Biochemist: The target is an IrrE N-terminal-like domain-containing protein: MEELEKLASQYGYKVLFFSPEFWGRAGVIDHVKKIIFVNAMADPITIKKVIYHELGHKDHNPANYDRLREKYELQANKAMLQNLVAEELKTVELQDFNILQFCQKYQLKESYYMDMLYSMLD

The starting minibinder is: SSKEVKKFLKKARKTVEKGKLSKAFKLIANELETSDLSAKEYIHLFLLKEALRERIETGDYSPMNKKIFTFN

This is the structural model for those sequences.
């Protein structure tokens, strides 16, 4: 957790937790105050995914979200994936990297992430 | 102040109860930009705004939990 907060602070972002009674969504970014809000009841893997995903929005313009939603979400998911892969490769050699096990570990939909992972590992 | 935010939240709640979610969203967005809010007050209003944004985007006009309009 401290490492994720340190990463966010490198981009000028603070991480704050919120009560799930507001809604069940895992996280949201505030570009004005530079805050990443994370659901307080999320498990550690989900918290990591949310922080990486929301940091992927740091350069996105909120005014364009309705028009560019699909593009912005794809870019944020790719940014999340890049960080998870980089973290995994700190302890696993590239030749030993198992895509299916990786997707299971991080609760990632294989059909969505498979092509991105092959590209990153190439 | 806490008293001012509680008064504002009562106004926002009434607007939402009338089904005017977009109006409530704009009221909260304006309050976030124009008012001198403590950190705790800012967090509450921002999360309320994002909860309303989600409901507007999904077309969900079911009643919201009253606790999101309560500031302690």
């Amino acid at each position: 957790m401290e490492e994720l907060e340190k990463l966010a602070s490198q981009y000028g972002y603070k991480v704050l937790f919120f009560s799930p009674e507001f809604w069940g969504r895992a996280g949201v970014i505030d570009h004005v105050k530079k805050i990443i809000f994370v659901n307080a009841m999320a498990d550690p893997i989900t918290i990591k995914k949310v922080i990486y995903h929301e940091l992927g929005h740091k350069d996105h313009n909120p005014a364009n979200y309705d028009r560019l939603r699909e593009k912005y979400e794809l870019q944020a998911n790719k940014a999340m994936l890049q960080n998870l892969v980089a973290e995994e490769l700190k302890t696993v050699e590239l030749q030993d990297f198992n895509i299916l096990q990786f997707c299971q570990k991080y609760q990632l939909k294989e059909s969505y992430y498979m092509d991105m992972l092959y590209s990153m590992l190439d | 102040s806490s008293k001012e935010v509680k008064k504002f939240l009562k106004k926002a709640r009434k607007t939402v109860e009338k089904g005017k979610l977009s109006k409530a969203f704009k009221l909260i967005a304006n309050e976030l930009e124009t008012s001198d809010l403590s950190a705790k007050e800012y967090i509450h209003l921002f999360l309320l705004k994002e909860a309303l944004r989600e409901r507007i985007e999904t077309g969900d006009y079911s009643p919201m939990n009253k606790k999101i309009f309560t500031f302690n």

Structural biologist: All structures and binding effects here are computed estimates, untested by experiment.

Biochemist: Binder E54, on helix 3, rests against target R25. Is the E54D variant predicted to gain or lose affinity?

Structural biologist: Neither; predicted affinity is about the same, so the start remains the current lead. Aspartate only grazes target W23 and R25, but keeps the negative charge, which may suffice.

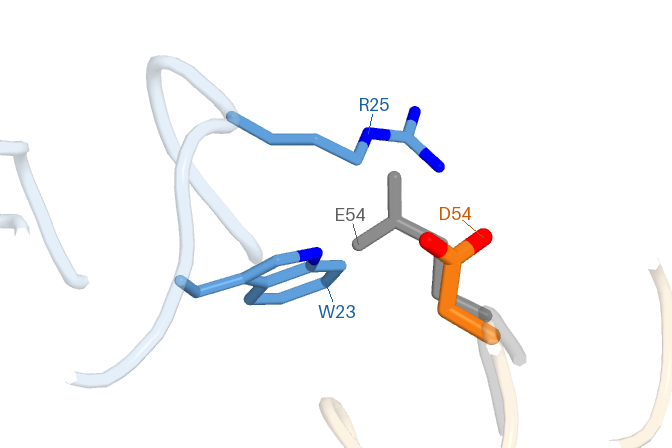
E54D beside target W23 and R25, with the old side chain gray, the new one orange and target residues blue. Each close-up shows one of several predicted models, with close polar atoms joined by dashes; the discussion ignores those that don't recur across predictions.

Biochemist: Binder A51 touches target W23. Which way should A51I shift affinity?

Structural biologist: Upward; predicted affinity rises, and this becomes the current lead. Isoleucine reaches target F22 as well as W23, probably burying more aromatic surface than alanine's methyl group can.

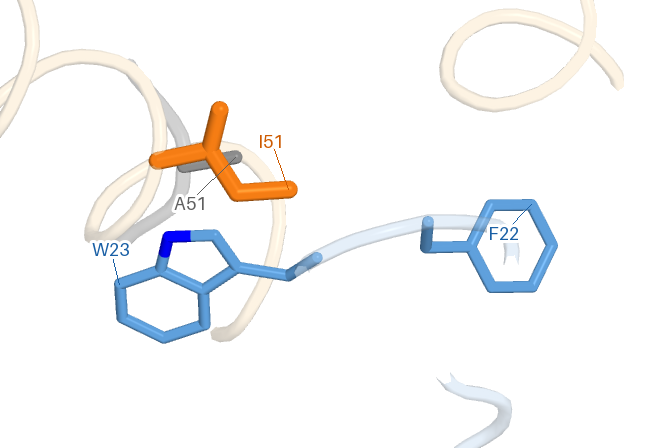
A51I with target F22 and W23.

Biochemist: Binder F46 lies against target V28, D30 and F37, and I51 against target F22 and W23. Is binding up, down or flat after F46W with I51F?

Structural biologist: Far down, by prediction, so both are dropped. The binder has no reliable placement, leaving no contacts to interpret. The larger rings may crowd the interface, but neither can be singled out.

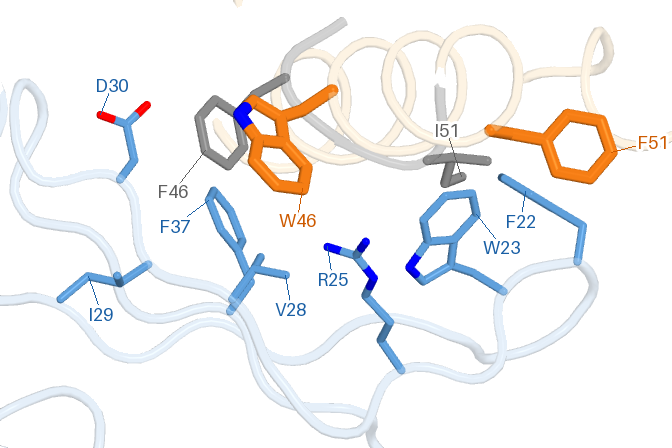
F46W and I51F amid target F22, W23, V28, D30 and F37.

Biochemist: Binder A39 has no steady contact, while E57 forms a salt bridge with target R69 but sits near the like-charged target D66. Does A39L with E57Q make the association less stable?

Structural biologist: No, the modeled association becomes more stable, and both are carried forward. L39 brushes target L16, Q57 hydrogen-bonds to target D66, and binder N65 and K67 now meet target F22. Relief of repulsion or added packing could be responsible.

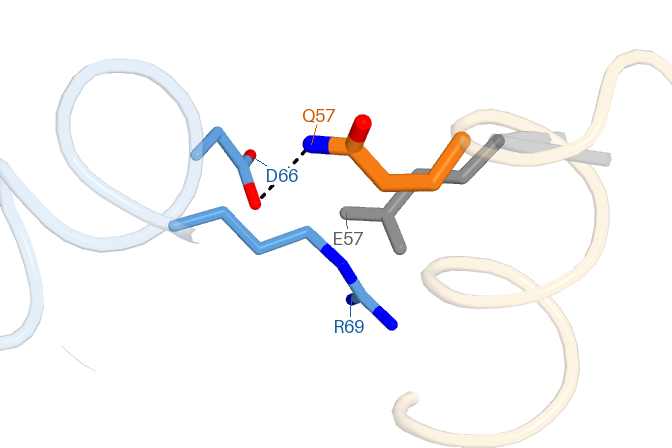
E57Q with target D66 and R69.

Biochemist: Binder E54 now touches and hydrogen-bonds to target W23 and pairs with target R25, while loop residue K67 leans on target F22. Does E54D with K67R gain or lose affinity?

Structural biologist: Neither, as predicted here, so the current lead stands. Both replacements preserve charge and contacts, which probably explains the tie.

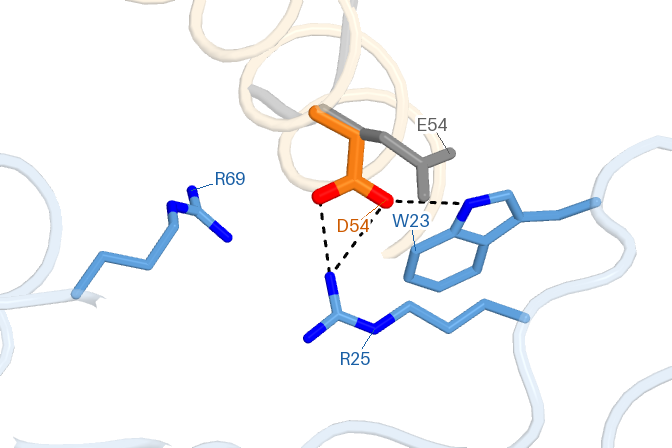
E54D with target W23, R25 and R69.

Biochemist: Binder L47 nestles against target F18 and W23. Predict the direction in which L47I shifts affinity.

Structural biologist: Neither direction; expected affinity hardly moves, and leucine stays. Isoleucine meets the same rings, and binder I51 picks up target F22. A similarly sized hydrophobic group seems to serve equally well.

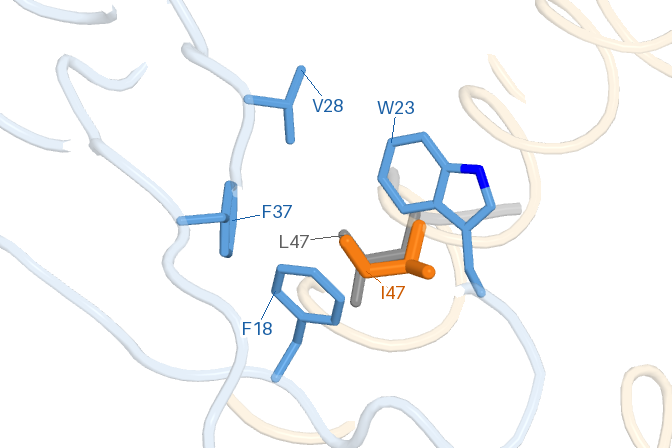
L47I among target F18, W23, V28 and F37.

Biochemist: Binder E50 lies along target W23 and V28. Up, down or flat after E50L?

Structural biologist: Predicted binding is sharply down, so glutamate stays. No dependable bound structure emerges to show why. Perhaps this position needs a polar tip despite its hydrophobic neighbors.

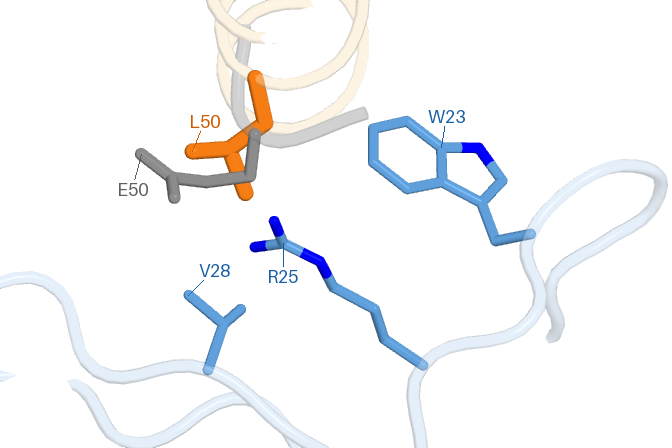
E50L near target W23, R25 and V28.

Biochemist: Back at binder L47, against target F18 and W23, does L47F destabilize the association?

Structural biologist: Yes, the modeled association is less stable, and leucine is kept. Phenylalanine also reaches target V28 and F37, but binder E50 loses V28, and binder E54 loses its hydrogen bond to W23. The ring apparently gains contacts at its neighbors' expense.

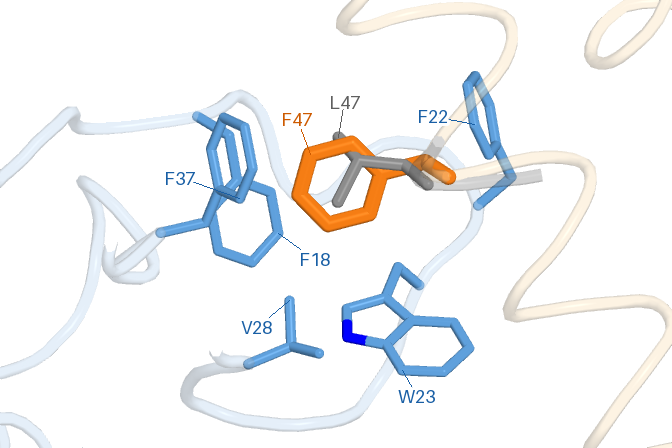
L47F among target F18, F22, W23, V28 and F37.

Biochemist: E50H replaces the binder glutamate beside target W23 and V28. Does it gain or lose affinity?

Structural biologist: It loses predicted affinity and is set aside. Histidine keeps both contacts, but binder R53 now sits close to target R69, another positive charge. Glutamate may help offset that repulsion, as neither histidine nor leucine could.

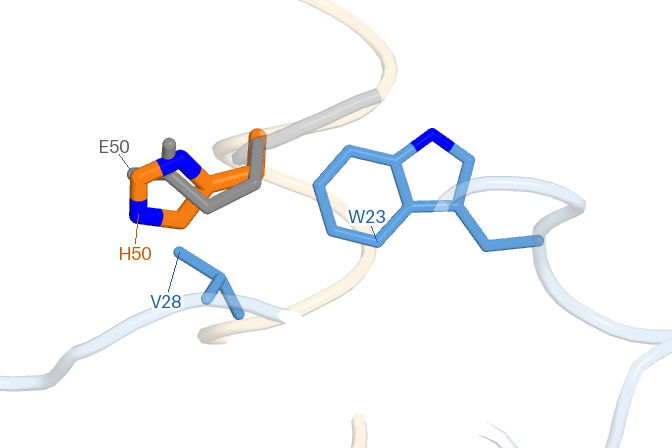
E50H with target W23 and V28.

Biochemist: N65, in the binder's loop, touches target F22. Which way does N65S move affinity?

Structural biologist: Neither way in the predictions, so asparagine remains. Serine only skims F22, suggesting that this particular contact contributes little.

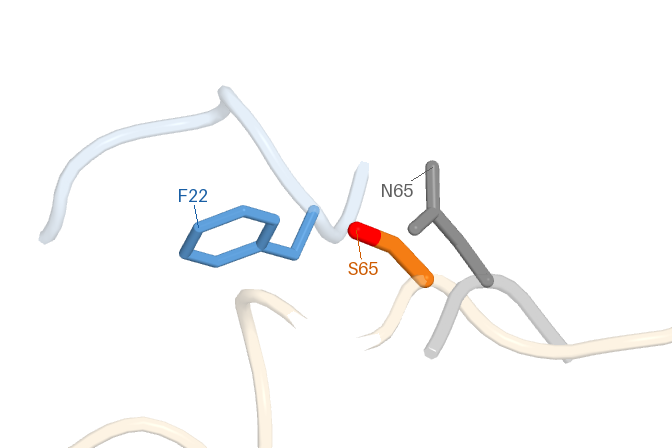
N65S beside target F22.

Biochemist: In the current lead, I51 contacts target W23, and N65 target F22. Is binding up, down or flat after I51Y with N65F?

Structural biologist: Flat, as computed, and neither is adopted. Y51 still meets W23, F65 finds no steady partner, and binder L47 loses W23. Position 51 can apparently hold a ring, though opposing effects could be canceling.

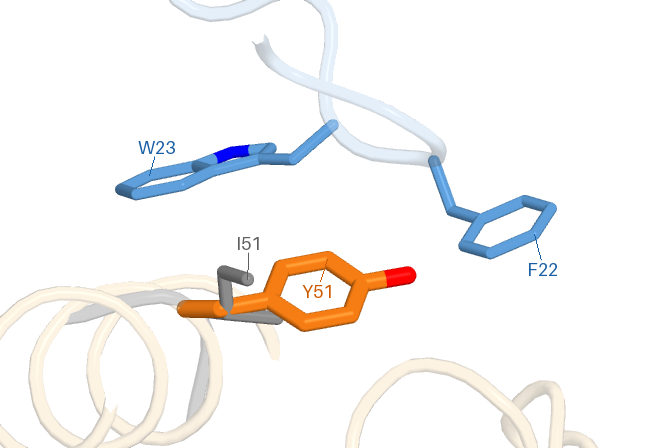
I51Y with target F22 and W23.

Biochemist: Does L47N, at the binder's contact with target F18 and W23, make the complex less stable?

Structural biologist: Yes, far less stable by prediction, with no trustworthy binding arrangement, so leucine stays. A polar amide among aromatic rings would probably shed water without finding good replacement hydrogen bonds.

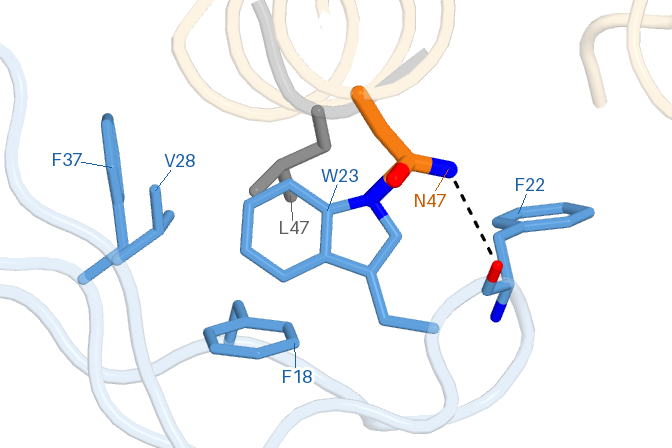
L47N among target F18, F22, W23, V28 and F37.

Biochemist: Binder Y42 hydrogen-bonds to target D30 and presses against it and target K33, while binder I68 touches target F22. Does Y42W with I68L gain or lose affinity?

Structural biologist: It loses a great deal of predicted affinity, and both are discarded. The bound geometry is uncertain. Trading tyrosine's hydroxyl for a bulkier ring is a plausible cause, but I68L may contribute.

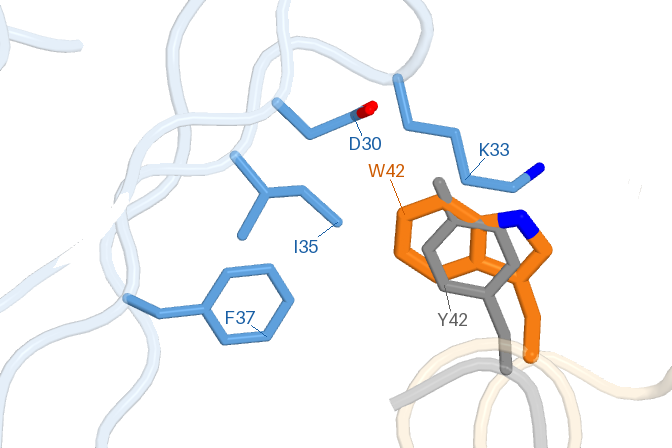
Y42W near target D30, K33, I35 and F37.

Biochemist: Binder I43 sits against target F37. In which direction should I43S shift affinity?

Structural biologist: Upward; expected affinity rises, making this the current lead. Serine still touches F37, binder L39 settles onto target L16, and binder H44 meets target F22. Binder N65 and K67 leave F22, and binder R53 loses a salt bridge to target D66. The smaller side chain may let the helix seat better.

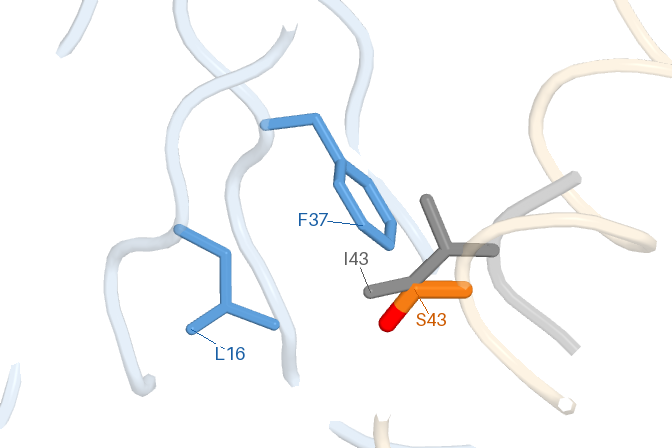
I43S with target L16 and F37.

Biochemist: Binder L39 now rests on target L16, and E50 on target W23 and V28. Up, down or flat after L39V with E50I?

Structural biologist: Predicted binding is down, so the current lead holds. V39 only grazes target K14 and L16, I50 keeps W23 but loses V28, and binder L47 and E54 lose their packing against W23. Shorter reach at 39 and lost charge at 50 could both matter.

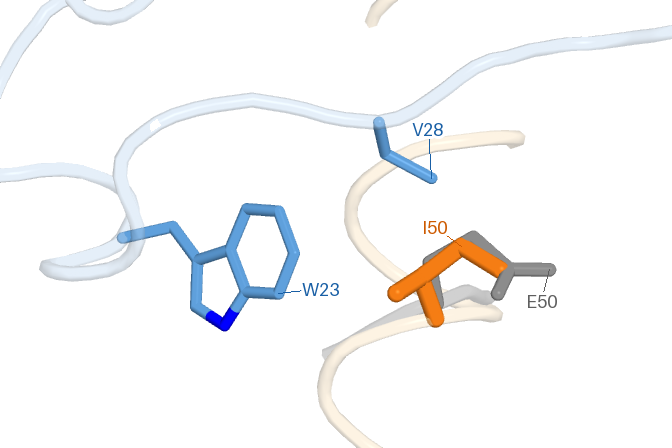
E50I with target W23 and V28.

Biochemist: Binder I68 leans on target F22 from the loop. Does I68N make the association less stable?

Structural biologist: No, the modeled association becomes more stable, and I68N joins the current lead. Asparagine hydrogen-bonds to the backbone of F22, which may anchor the loop more precisely than a hydrophobic contact.

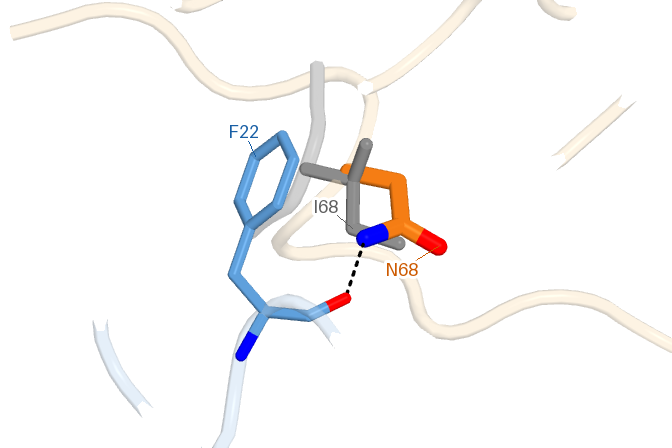
I68N beside target F22.

Biochemist: Binder I28, on helix 2, has no steady target contact, and Q57 hydrogen-bonds to target D66. Does I28A with Q57E gain or lose affinity?

Structural biologist: Neither; predicted affinity is similar, and the current lead stands. A28 also lacks a steady contact, while E57 regains the salt bridge to target R69 and the like-charge approach to D66. These may roughly balance, which cautions against crediting the earlier gain to E57Q alone.

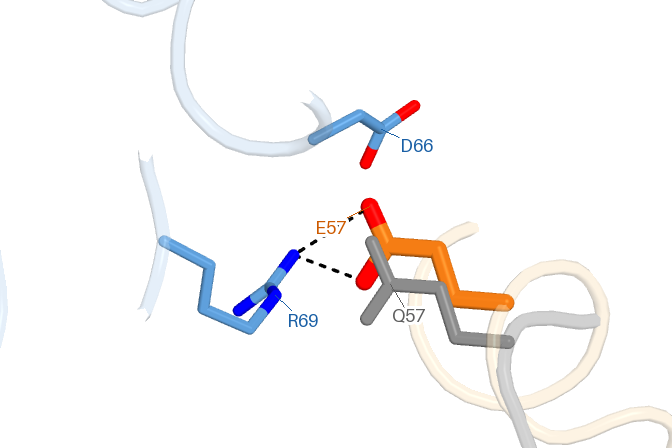
Q57E with target D66 and R69.

Biochemist: Binder E54 still touches and hydrogen-bonds to target W23 and pairs with target R25. Which way does E54D shift affinity in this background?

Structural biologist: Neither way; computed affinity is about level, and glutamate stays. Aspartate gives up W23 but keeps the salt bridge, suggesting that length matters little while the charge remains.

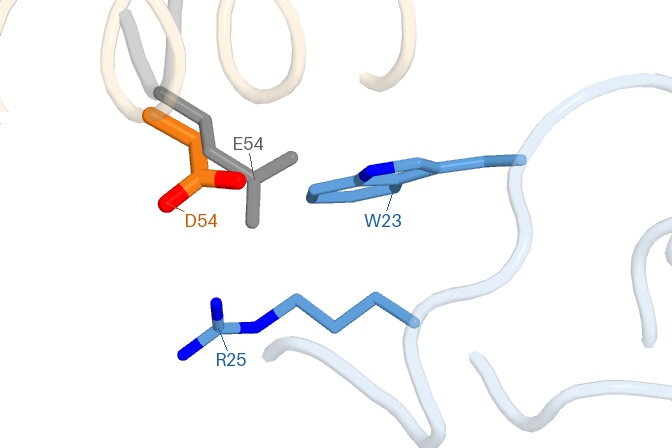
E54D with target W23 and R25.

Biochemist: Which design is best overall?

Structural biologist: The one carrying A39L, I43S, A51I, E57Q and I68N. It is predicted to bind far better than the start, with a confidently modeled interface: SSKEVKKFLKKARKTVEKGKLSKAFKLIANELETSDLSLKEYSHLFLLKEILRERIQTGDYSPMNKKNFTFN

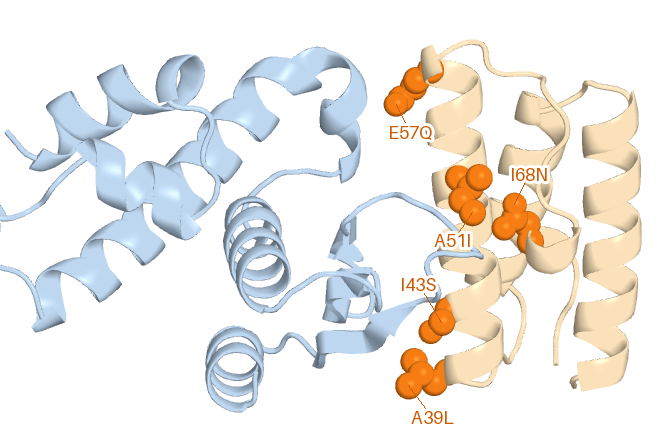
The whole final complex, with the target pale blue, the binder pale orange and side chains that differ from the start as orange spheres.

Biochemist: What does this target want from a binder?

Structural biologist: The predictions favor a hydrophobic face on helix 3, with F46 against target V28 and F37, leucine or isoleucine at 47 against target F18 and W23, and isoleucine rather than alanine at 51 against target F22 and W23. Beside these, they favor a small serine at 43, with L39 reaching target L16.

Around that face, the favored design places polar partners: Y42 for target D30, glutamate at 50 beside target W23, either acid at 54 for target R25, and N68 for the target's F22 backbone. Q57 hydrogen-bonds to target D66, though glutamate also seems tolerated.

The predictions argue against asparagine or phenylalanine at 47, and against leucine or histidine at 50. The pairs F46W with I51F, Y42W with I68L, and L39V with E50I are also disfavored, although their individual effects remain unresolved.